Student: The target, a bacterial ester cyclase, has a lone cysteine in a loop. How does our antibody Fv meet it?

Target: MDNGPAGMIYFFNDILRPAMPDIHVTIRQQLSEGDLVTTRKTISGTQCGALLGIPATGRAVNIVVIDIVRVKDGKYLEHWGITSLPEVLSQLQN

Starting design: VH: QVQLVQSGAEVKKPGESVKVSCKASGYTFTDKLMHWVRQAPGQGLEWMGWIYPREGFTQYNEKFKGRVTITADKSTSTAYMELSSLRSEDTAVYYCARKTFTDDYWGQGTTVTVSS VL: DIQMTQSPSSLSASVGDRVTITCKASQNVDDFLAWYQQKPGKAPKLLISSADDLQSGVPSRFSGSGSGTDFTLTISSLQPEDFATYFCQQYYSGPYTFGQGTKVEIK

This is the structural model for those sequences.
């Protein structure tokens, strides 16, 4: 999986959104220093399509994300992040 | 702008079926869930089910146990709710709704009257 | 099924009064709780999602609070246009059940 900005866009639009058609992103904080941007956000939705091998459950979930990106000359150069996605997937399987 | 337009009122007899349509416009029909909710006269709201038109997946309120079928026609951007083996207690206004975490859009409602 | 119980079933209040409606879930629904307003002959209108997230275009006199099983809708200063029936709905897990409703009468 591509971990750069293109990989983040792909994951959201091609993996999450099809599985959670009511998907909603809430930006909790966004900070910048130099060419770095840090975002803390919550991705919410109801899992009504297949998600990474898990059949639709009809369960609502909150996925917490913190990422840091480096932007220079209008391009995203680096990405680092953590998410609660593994925990959410575990909960959907139970 | 988002619009949900439902088919007109129906008068039915017990044991018959009714099929209500909900034509969606102003958004990409396959990208959003469509819910069906009913309200009997003087009563509260009752969730009937949803369909995800892209996948055809559905979830139903088990209280209707095989009497409700929700379908979608992607080519016409139209959702349908069919309720079979009608009883007098199925007399209600039936709504389709496109619901997200941040907004909702409801059809105008379809009155279904079941009388002997 | 998760049952949603509203209190009170009805109330009468004067313009300017603070009105509080409660909603109790039979089991945890996290913050996946919505409040709706419904006027006679009309479809419901979403006021609050995620327990406390006020929808665009909804007056700031409306607020929501709570998580888990206990939730509250508050109207800080009741206006004549606020007479309606109010419903809570959990959307944590299907079936996405509604409370029985609270009728608010202005007087």
């Amino acid at each position: 999986m591509d971990n750069g900005p293109a990989g983040m866009i792909y994951f959201f639009n091609d993996i999450l959104r099809p599985a959670m058609p009511d998907i909603h992103v809430t930006i909790r904080q966004q900070l910048s220093e130099g060419d770095l941007v840090t975002t803390r956000k919550t991705i919410s939705g109801t899992q009504c399509g297949a998600l990474l091998g898990i059949p639709a459950t009809g369960r609502a979930v909150n996925i917490v994300v913190i990422d840091i990106v480096r932007v220079k000359d209008g391009k995203y150069l680096e990405h680092w992040g953590i998410t609660s996605l593994p925990e959410v997937l575990s909960q959907l399987q139970n | 702008q988002v619009q949900l337009v439902q088919s007109g009122a129906e008068v039915k007899k017990p044991g018959e079926s009714v099929k209500v349509s909900c034509k969606a416009s102003g958004y990409t029909f396959t990208d959003k869930l469509m819910h069906w909710v009913r309200q009997a006269p003087g009563q509260g709201l009752e969730w009937m089910g949803w369909i995800y038109p892209r996948e055809g997946f559905t979830q139903y309120n088990e209280k209707f146990k095989g009497r409700v079928t929700i379908t979608a026609d992607k080519s016409t951007s139209t959702a349908y709710m069919e309720l079979s083996s009608l009883r007098s207690e199925d007399t209600a206004v039936y709504y389709c709704a496109r619901k997200t975490f941040t907004d909702d859009y409801w059809g105008q409602g379809t009155t279904v009257t079941v009388s002997s | 099924d998760i049952q949603m119980t509203q209190s009170p079933s009805s109330l009468s209040a004067s313009v300017g009064d603070r009105v509080t409606i409660t909603c109790k879930a039979s089991q945890n629904v996290d913050d996946f709780l919505a409040w709706y307003q419904q006027k006679p002959g009309k479809a419901p209108k979403l006021l609050i999602s995620s327990a406390d997230d006020l929808q665009s275009g909804v007056p700031s006199r409306f607020s929501g609070s709570g998580s888990g099983t206990d939730f509250t809708l508050t109207i800080s200063s009741l206006q004549p246009e606020d007479f309606a029936t109010y419903f809570c709905q959990q959307y944590y897990s299907g079936p996405y059940t509604f409370g029985q409703g609270t009728k608010v009468e202005i007087k």

Tutor: Numbering sequentially along each chain, heavy-chain Leu33 and Trp50 rest against the target's Cys48, while the light chain meets its Gly58–Asn62 strand. All structures and effects on binding here are computed, not measured. Residues I mention without a chain label are the target's.

Student: Would a mutant with heavy-chain Tyr52→Leu, Phe101→Tyr and Thr102→Ile, plus light-chain Tyr92→Trp, outcompete the starting baseline?

Tutor: No, it is predicted to lose badly, with no reliable pose. Four contacting residues change together, including heavy-chain Tyr52, which hydrogen-bonds to Pro18's backbone, and light-chain Tyr92, which bonds to Arg59, so none can be singled out.

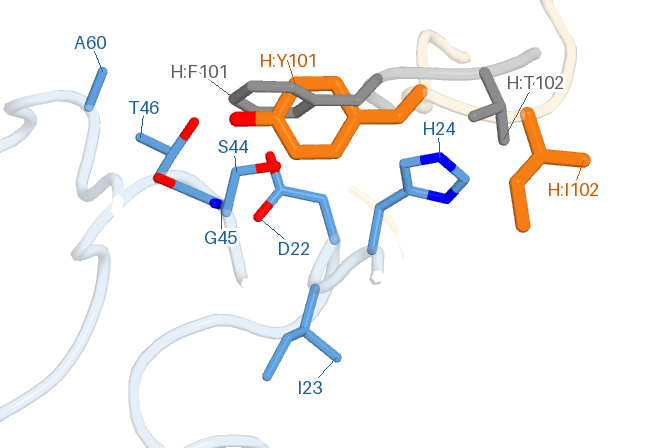
Heavy-chain Phe101→Tyr and Thr102→Ile near Asp22, His24 and Ser44, with old side chains gray, new ones orange and target residues blue. Each close-up shows one of several predicted models, with close polar atoms joined by dashes; the text follows the consensus of the predictions, so the two can differ.

Student: Do heavy-chain Asp31→Asn and Tyr52→Arg gain or lose affinity?

Tutor: Neither; predicted affinity is about conserved. In CDR-H2, arginine keeps the backbone bond to Pro18 and adds one to Cys48, perhaps offsetting lost packing on Pro18 and Gly49. Heavy-chain position 31 only grazes Pro21 either way.

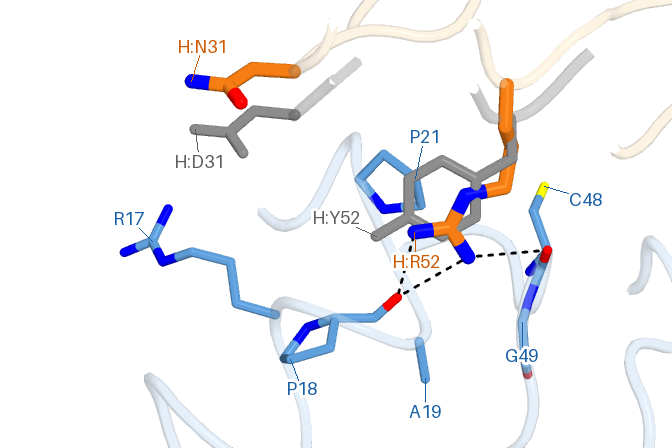
Heavy-chain Tyr52→Arg and Asp31→Asn near Pro18, Pro21 and Cys48.

Student: Do heavy-chain Phe101→Leu and light-chain Tyr96→Ile make a stronger partner?

Tutor: No, a far weaker one in the prediction, with no dependable pose. The CDR-H3 phenylalanine covers Asp22, His24, Ser44 and Gly45; the CDR-L3 tyrosine bonds to Gly58's backbone, which isoleucine's side chain cannot do.

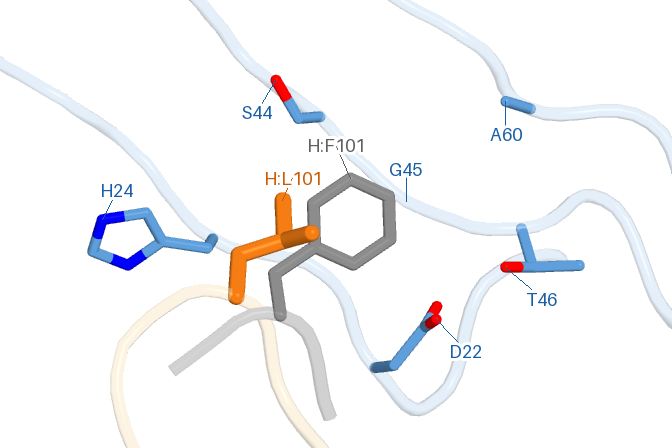
Heavy-chain Phe101→Leu near Asp22, His24 and Ser44.

Student: Do heavy-chain Arg54→Glu and Phe57→Val, with light-chain Asp31→Asn and Phe32→His, compromise recognition?

Tutor: No, modelled recognition is essentially unaffected. Both new CDR-L1 residues hydrogen-bond to Asn62, and histidine's ring still lies against Ala60 and Val61. Heavy-chain Gln59 gains a bond to Thr57's backbone. These may balance the CDR-H2 changes, which give up Gly49 packing and a faint Pro18 contact.

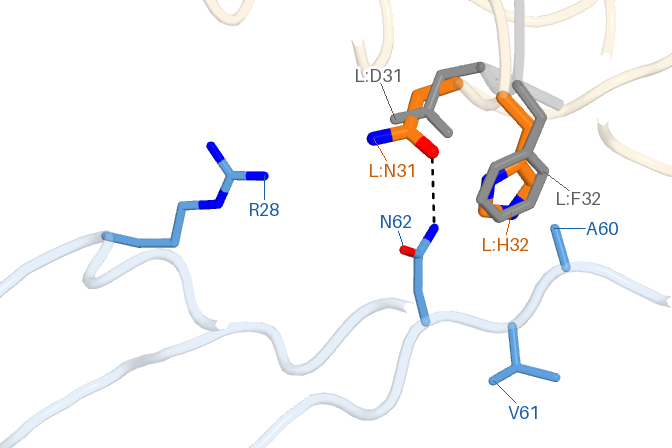
Light-chain Phe32→His and Asp31→Asn beside Ala60, Val61 and Asn62.

Student: Would heavy-chain Tyr52→Trp and Phe57→Tyr, with light-chain Tyr96→Arg, improve our hit?

Tutor: No, it is predicted to be a lateral move. Tryptophan packs against Pro21 and Cys48 but lacks the Pro18 bond, and the new tyrosine only skims Cys48 and Gly49. Arginine, another hydrogen-bond donor, preserves the link to Gly58.

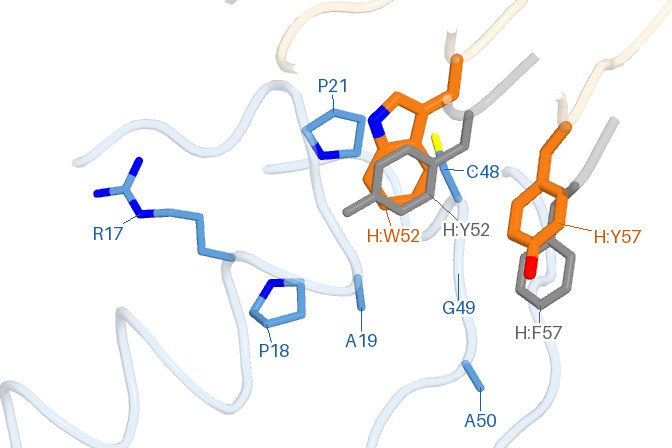
Heavy-chain Tyr52→Trp and Phe57→Tyr near Pro21, Cys48 and Gly49.

Student: Would heavy-chain Phe57→Leu and Phe101→Leu, with light-chain Tyr92→Val, outcompete the baseline?

Tutor: Yes, the prediction says so, and this mutant becomes the baseline. The contacts don't explain why: heavy-chain Leu57 loosens from Gly49, heavy-chain Leu101 keeps only His24 and Ser44, and light-chain Val92 loses Arg59 while retaining its backbone bond to Ala60. Since heavy-chain Leu101 is tolerated here, light-chain Tyr96→Ile looks the likelier cause of that earlier loss.

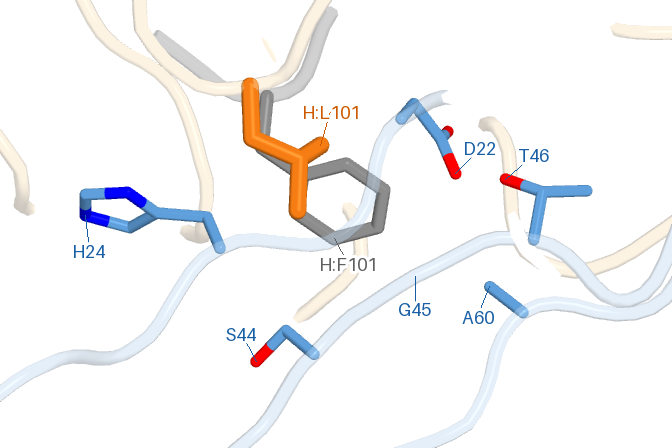
Heavy-chain Phe101→Leu beside His24 and Ser44.

Student: Do heavy-chain Glu55→Gln and Leu57→Val gain or lose affinity?

Tutor: They gain predicted affinity, and both carry forward. The CDR-H2 glutamate makes no lasting contact, whereas glutamine lies against Gly49 and bonds to the backbones of Pro18 and Ala50. An amide can both donate and accept, which may suit exposed backbone. Valine only brushes Cys48 and Ala56, though its share isn't isolated.

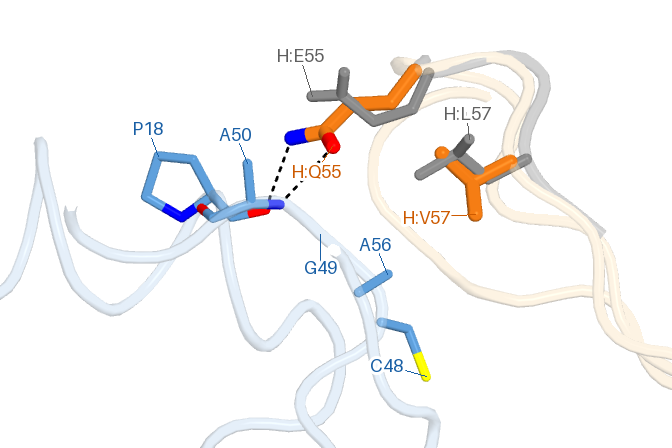
Heavy-chain Glu55→Gln and Leu57→Val near Pro18, Gly49 and Ala50.

Student: Do heavy-chain Trp50→Val and Arg54→Val, with light-chain Phe32→Leu, give a stronger partner?

Tutor: No, a much weaker one is expected, and the pose is uncertain. The tryptophan on Cys48 and the phenylalanine along Ala60–Asn62 both go, and smaller side chains may not replace those flat surfaces. The arginine hardly reaches Pro18.

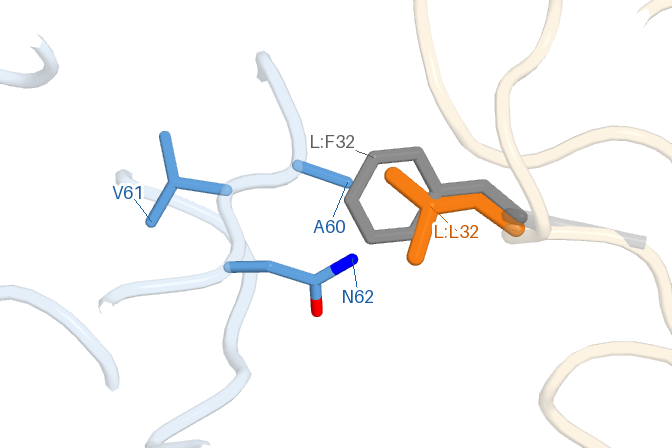
Light-chain Phe32→Leu near Ala60, Val61 and Asn62, overlaid on the baseline pose.

Student: Do heavy-chain Thr100→Pro and light-chain Tyr96→Asp compromise recognition?

Tutor: Yes, severely, in the model. Aspartate, short and a poor donor, loses the Gly58 bond, and heavy-chain Gln59 lets go of Thr57. Proline drops a marginal Asp22 contact and may also distort CDR-H3.

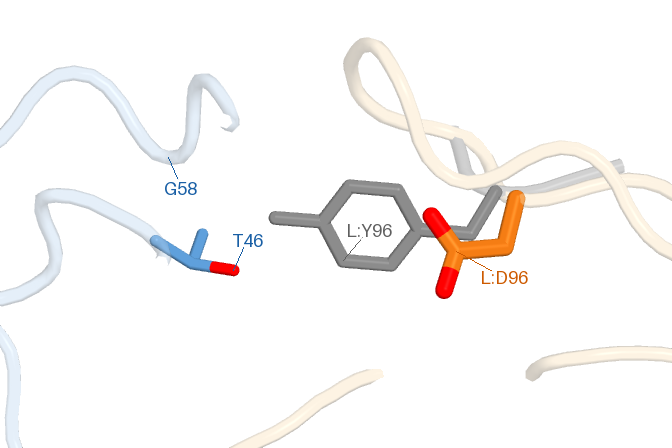
Light-chain Tyr96→Asp near Thr46 and Gly58.

Student: Would heavy-chain Asp31→Tyr and Tyr52→Phe, with light-chain Asp53→Leu, improve our hit?

Tutor: No, it is a predicted setback. Phenylalanine keeps the packing on Pro18, Pro21, Cys48 and Gly49 but has no hydroxyl for Pro18's backbone. That may matter, although tryptophan managed without the bond in another mutant. The other two positions stay peripheral, near Pro21 and His24.

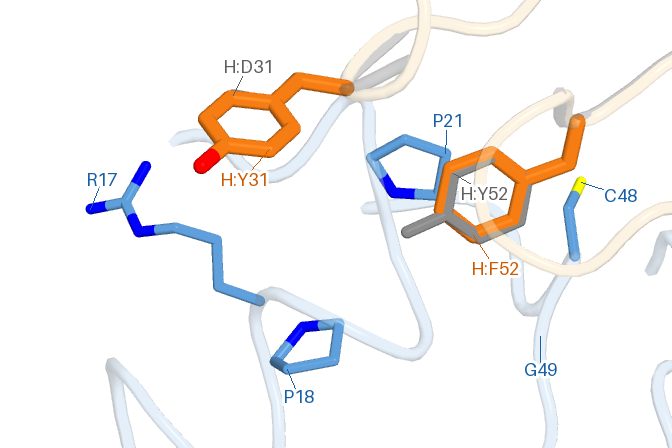
Heavy-chain Tyr52→Phe and Asp31→Tyr near Pro18 and Pro21.

Student: Would light-chain Phe32→Trp and Ser93→Phe outcompete the baseline?

Tutor: No, they are expected to lose. Tryptophan extends to Ser44 and the new phenylalanine leans on Arg59, but light-chain Asp31 loses the baseline's bond to Asn62. Added bulk may disturb the fit along this strand.

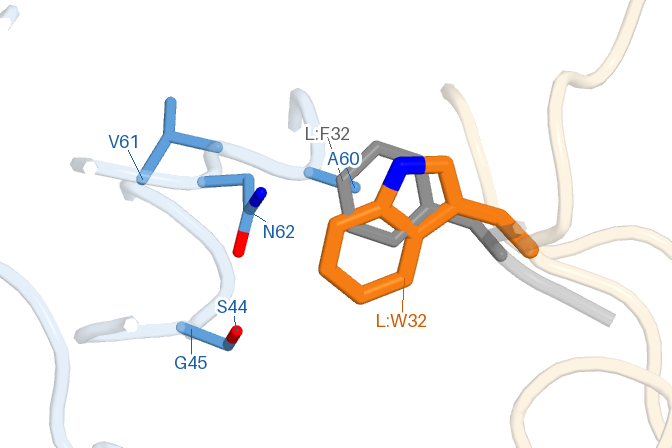
Light-chain Phe32→Trp near Ser44, Ala60, Val61 and Asn62.

Student: Do heavy-chain Tyr52→Asp, Gln59→Arg and Thr100→Pro, with light-chain Tyr96→Arg, gain or lose affinity?

Tutor: They lose a great deal of predicted affinity, and no trustworthy pose emerges. The original residues bond to Pro18, Thr57 and Gly58. Light-chain Arg96 was tolerated earlier, so I suspect the heavy-chain changes, such as putting a short acid where a ring covers two prolines.

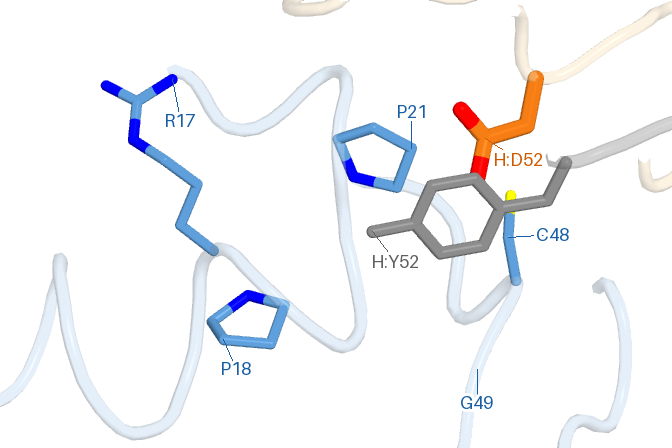
Heavy-chain Tyr52→Asp near Pro18, Pro21 and Cys48.

Student: Do heavy-chain Gln55→Glu and light-chain Val92→Gly make a stronger partner?

Tutor: No, a roughly equivalent one, as modelled. Glutamate now holds Gly49 and Ala50, losing only Pro18, so that bond seems dispensable and the amide alone may not explain the earlier gain. Glycine keeps the Ala60 bond, which needs only backbone.

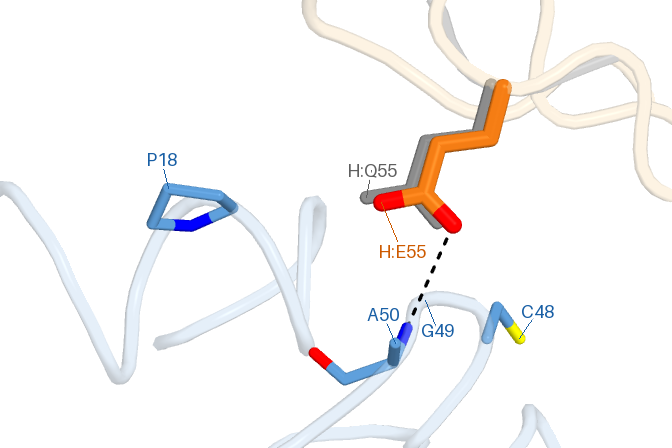
Heavy-chain Gln55→Glu near Pro18, Gly49 and Ala50.

Student: Do heavy-chain Trp50→Leu, Tyr52→Met and Gln55→Asn, with light-chain Phe32→Asn, compromise recognition?

Tutor: Yes, predicted recognition suffers greatly, and the pose moves. Leucine scarcely reaches Cys48, methionine loses Pro18 and Gly49, and the heavy-chain asparagine bonds to Cys48 instead of Pro18 and Ala50. The light-chain asparagine leaves Ala60–Asn62 for Ser44. Removing three rings probably undermines the fit.

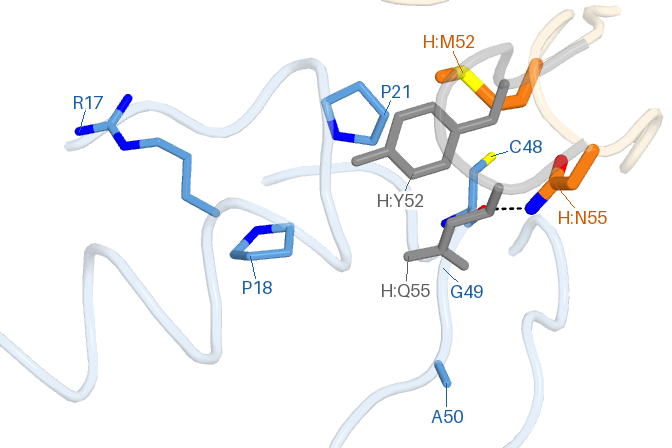
Heavy-chain Tyr52→Met and Gln55→Asn near Pro18, Pro21 and Cys48.

Student: Would heavy-chain Lys32→Arg and light-chain Phe32→Leu improve our hit?

Tutor: No, the prediction is a large setback, without a credible pose. The CDR-H1 lysine only grazes Pro21, so suspicion falls on losing the ring against Ala60–Asn62, as in the other mutant with light-chain Leu32.

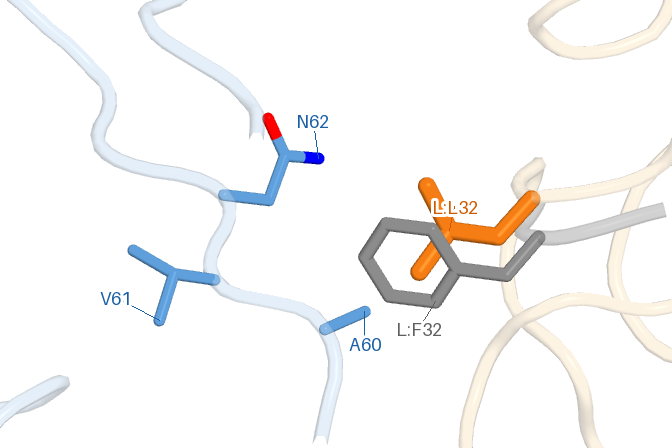
Light-chain Phe32→Leu beside Ala60, Val61 and Asn62.

Student: Would heavy-chain Gln59→Met and Leu101→Arg, with light-chain Phe32→Tyr, outcompete the baseline?

Tutor: No, they are predicted to lose. Methionine trades the Thr57 bond for packing on Thr57 and Gly58, and arginine keeps His24 but loses Ser44. Tyrosine bonds to Val61's backbone yet packs only on Ala60, and light-chain Asp31 releases Asn62. Any of these could contribute.

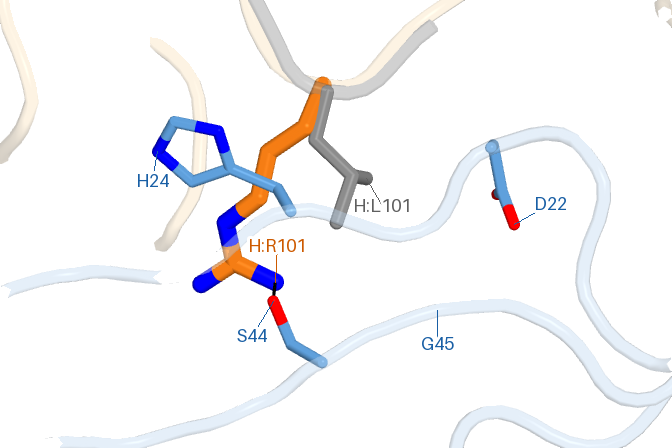
Heavy-chain Leu101→Arg near Asp22, His24 and Ser44.

Student: Do heavy-chain Leu33→Thr and Thr100→Asp, with light-chain Val92→Ala and Ser93→Asp, gain or lose affinity?

Tutor: They gain predicted affinity and form the new baseline. Threonine keeps Cys48 but leaves Pro21, perhaps making room for heavy-chain Lys32, which now bonds to Pro21's backbone. Heavy-chain Leu101 picks up Asp22, and alanine retains the Ala60 bond. Both aspartates make only faint contacts, though the light-chain one may complement Arg59's charge. No single change can take the credit.

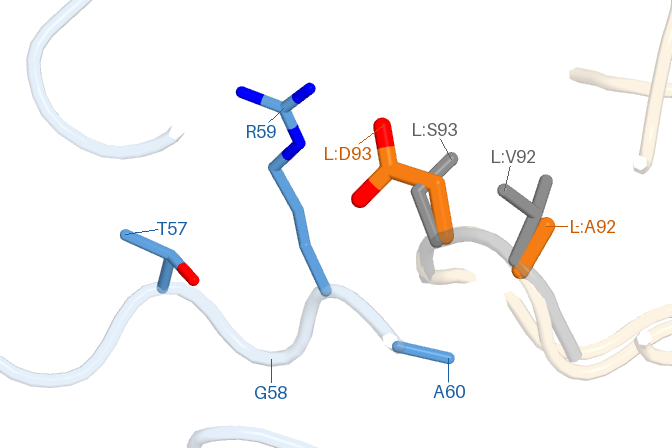
Light-chain Val92→Ala and Ser93→Asp near Gly58, Arg59 and Ala60.

Student: Do heavy-chain Trp50→Pro, Gln59→Ala and Asp100→Gly give a stronger partner?

Tutor: No, a far weaker one is predicted, with no reliable pose. The ring on Cys48 and the amide bonding to Thr57 both disappear, and proline and glycine may also alter the backbone's shape.

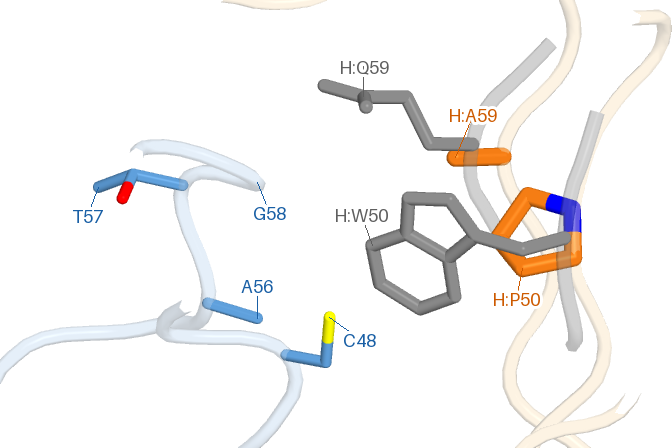
Heavy-chain Trp50→Pro and Gln59→Ala near Cys48 and Thr57, overlaid on the baseline pose.

Student: Which design is best overall?

Tutor: The one with heavy-chain Thr33, Gln55, Val57, Asp100 and Leu101, and light-chain Ala92 and Asp93. Its interface is confidently modelled, and it is predicted to bind far better than the start.

Final design: VH: QVQLVQSGAEVKKPGESVKVSCKASGYTFTDKTMHWVRQAPGQGLEWMGWIYPRQGVTQYNEKFKGRVTITADKSTSTAYMELSSLRSEDTAVYYCARKDLTDDYWGQGTTVTVSS VL: DIQMTQSPSSLSASVGDRVTITCKASQNVDDFLAWYQQKPGKAPKLLISSADDLQSGVPSRFSGSGSGTDFTLTISSLQPEDFATYFCQQYADGPYTFGQGTKVEIK

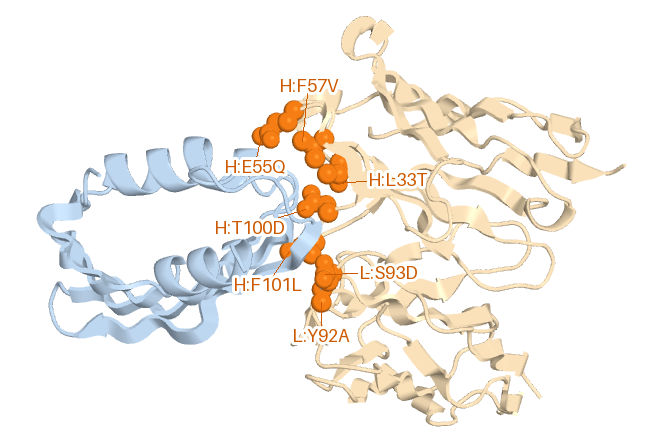
The final complex, target pale blue and binder pale orange, with side chains that differ from the start as orange spheres.

Student: So what does this target want?

Tutor: The predictions favor a few rings amid hydrogen bonds to the target's backbone. Heavy-chain Trp50 covers Cys48, heavy-chain Tyr52 spans Pro18, Pro21 and the cysteine loop, and light-chain Phe32 lies along Ala60–Asn62. Arginine or tryptophan can stand in for that tyrosine, and histidine for that phenylalanine, in some combinations.

They also favor polar side chains that reach backbone: heavy-chain Lys32 to Pro21, heavy-chain Gln55 to Ala50, heavy-chain Gln59 to Thr57 and light-chain Tyr96 to Gly58. Light-chain Asp31 bonds to Asn62, and heavy-chain Leu101 and Thr102 pack against His24. Heavy-chain position 57 and light-chain position 92 can be small.

They disfavor mutants that replace those three rings with aliphatic or short polar residues, remove the donor at light-chain position 96, put proline at heavy-chain position 100, or add bulk beside the Arg59–Asn62 strand. Since the changes always come in groups, each of these preferences remains an inference.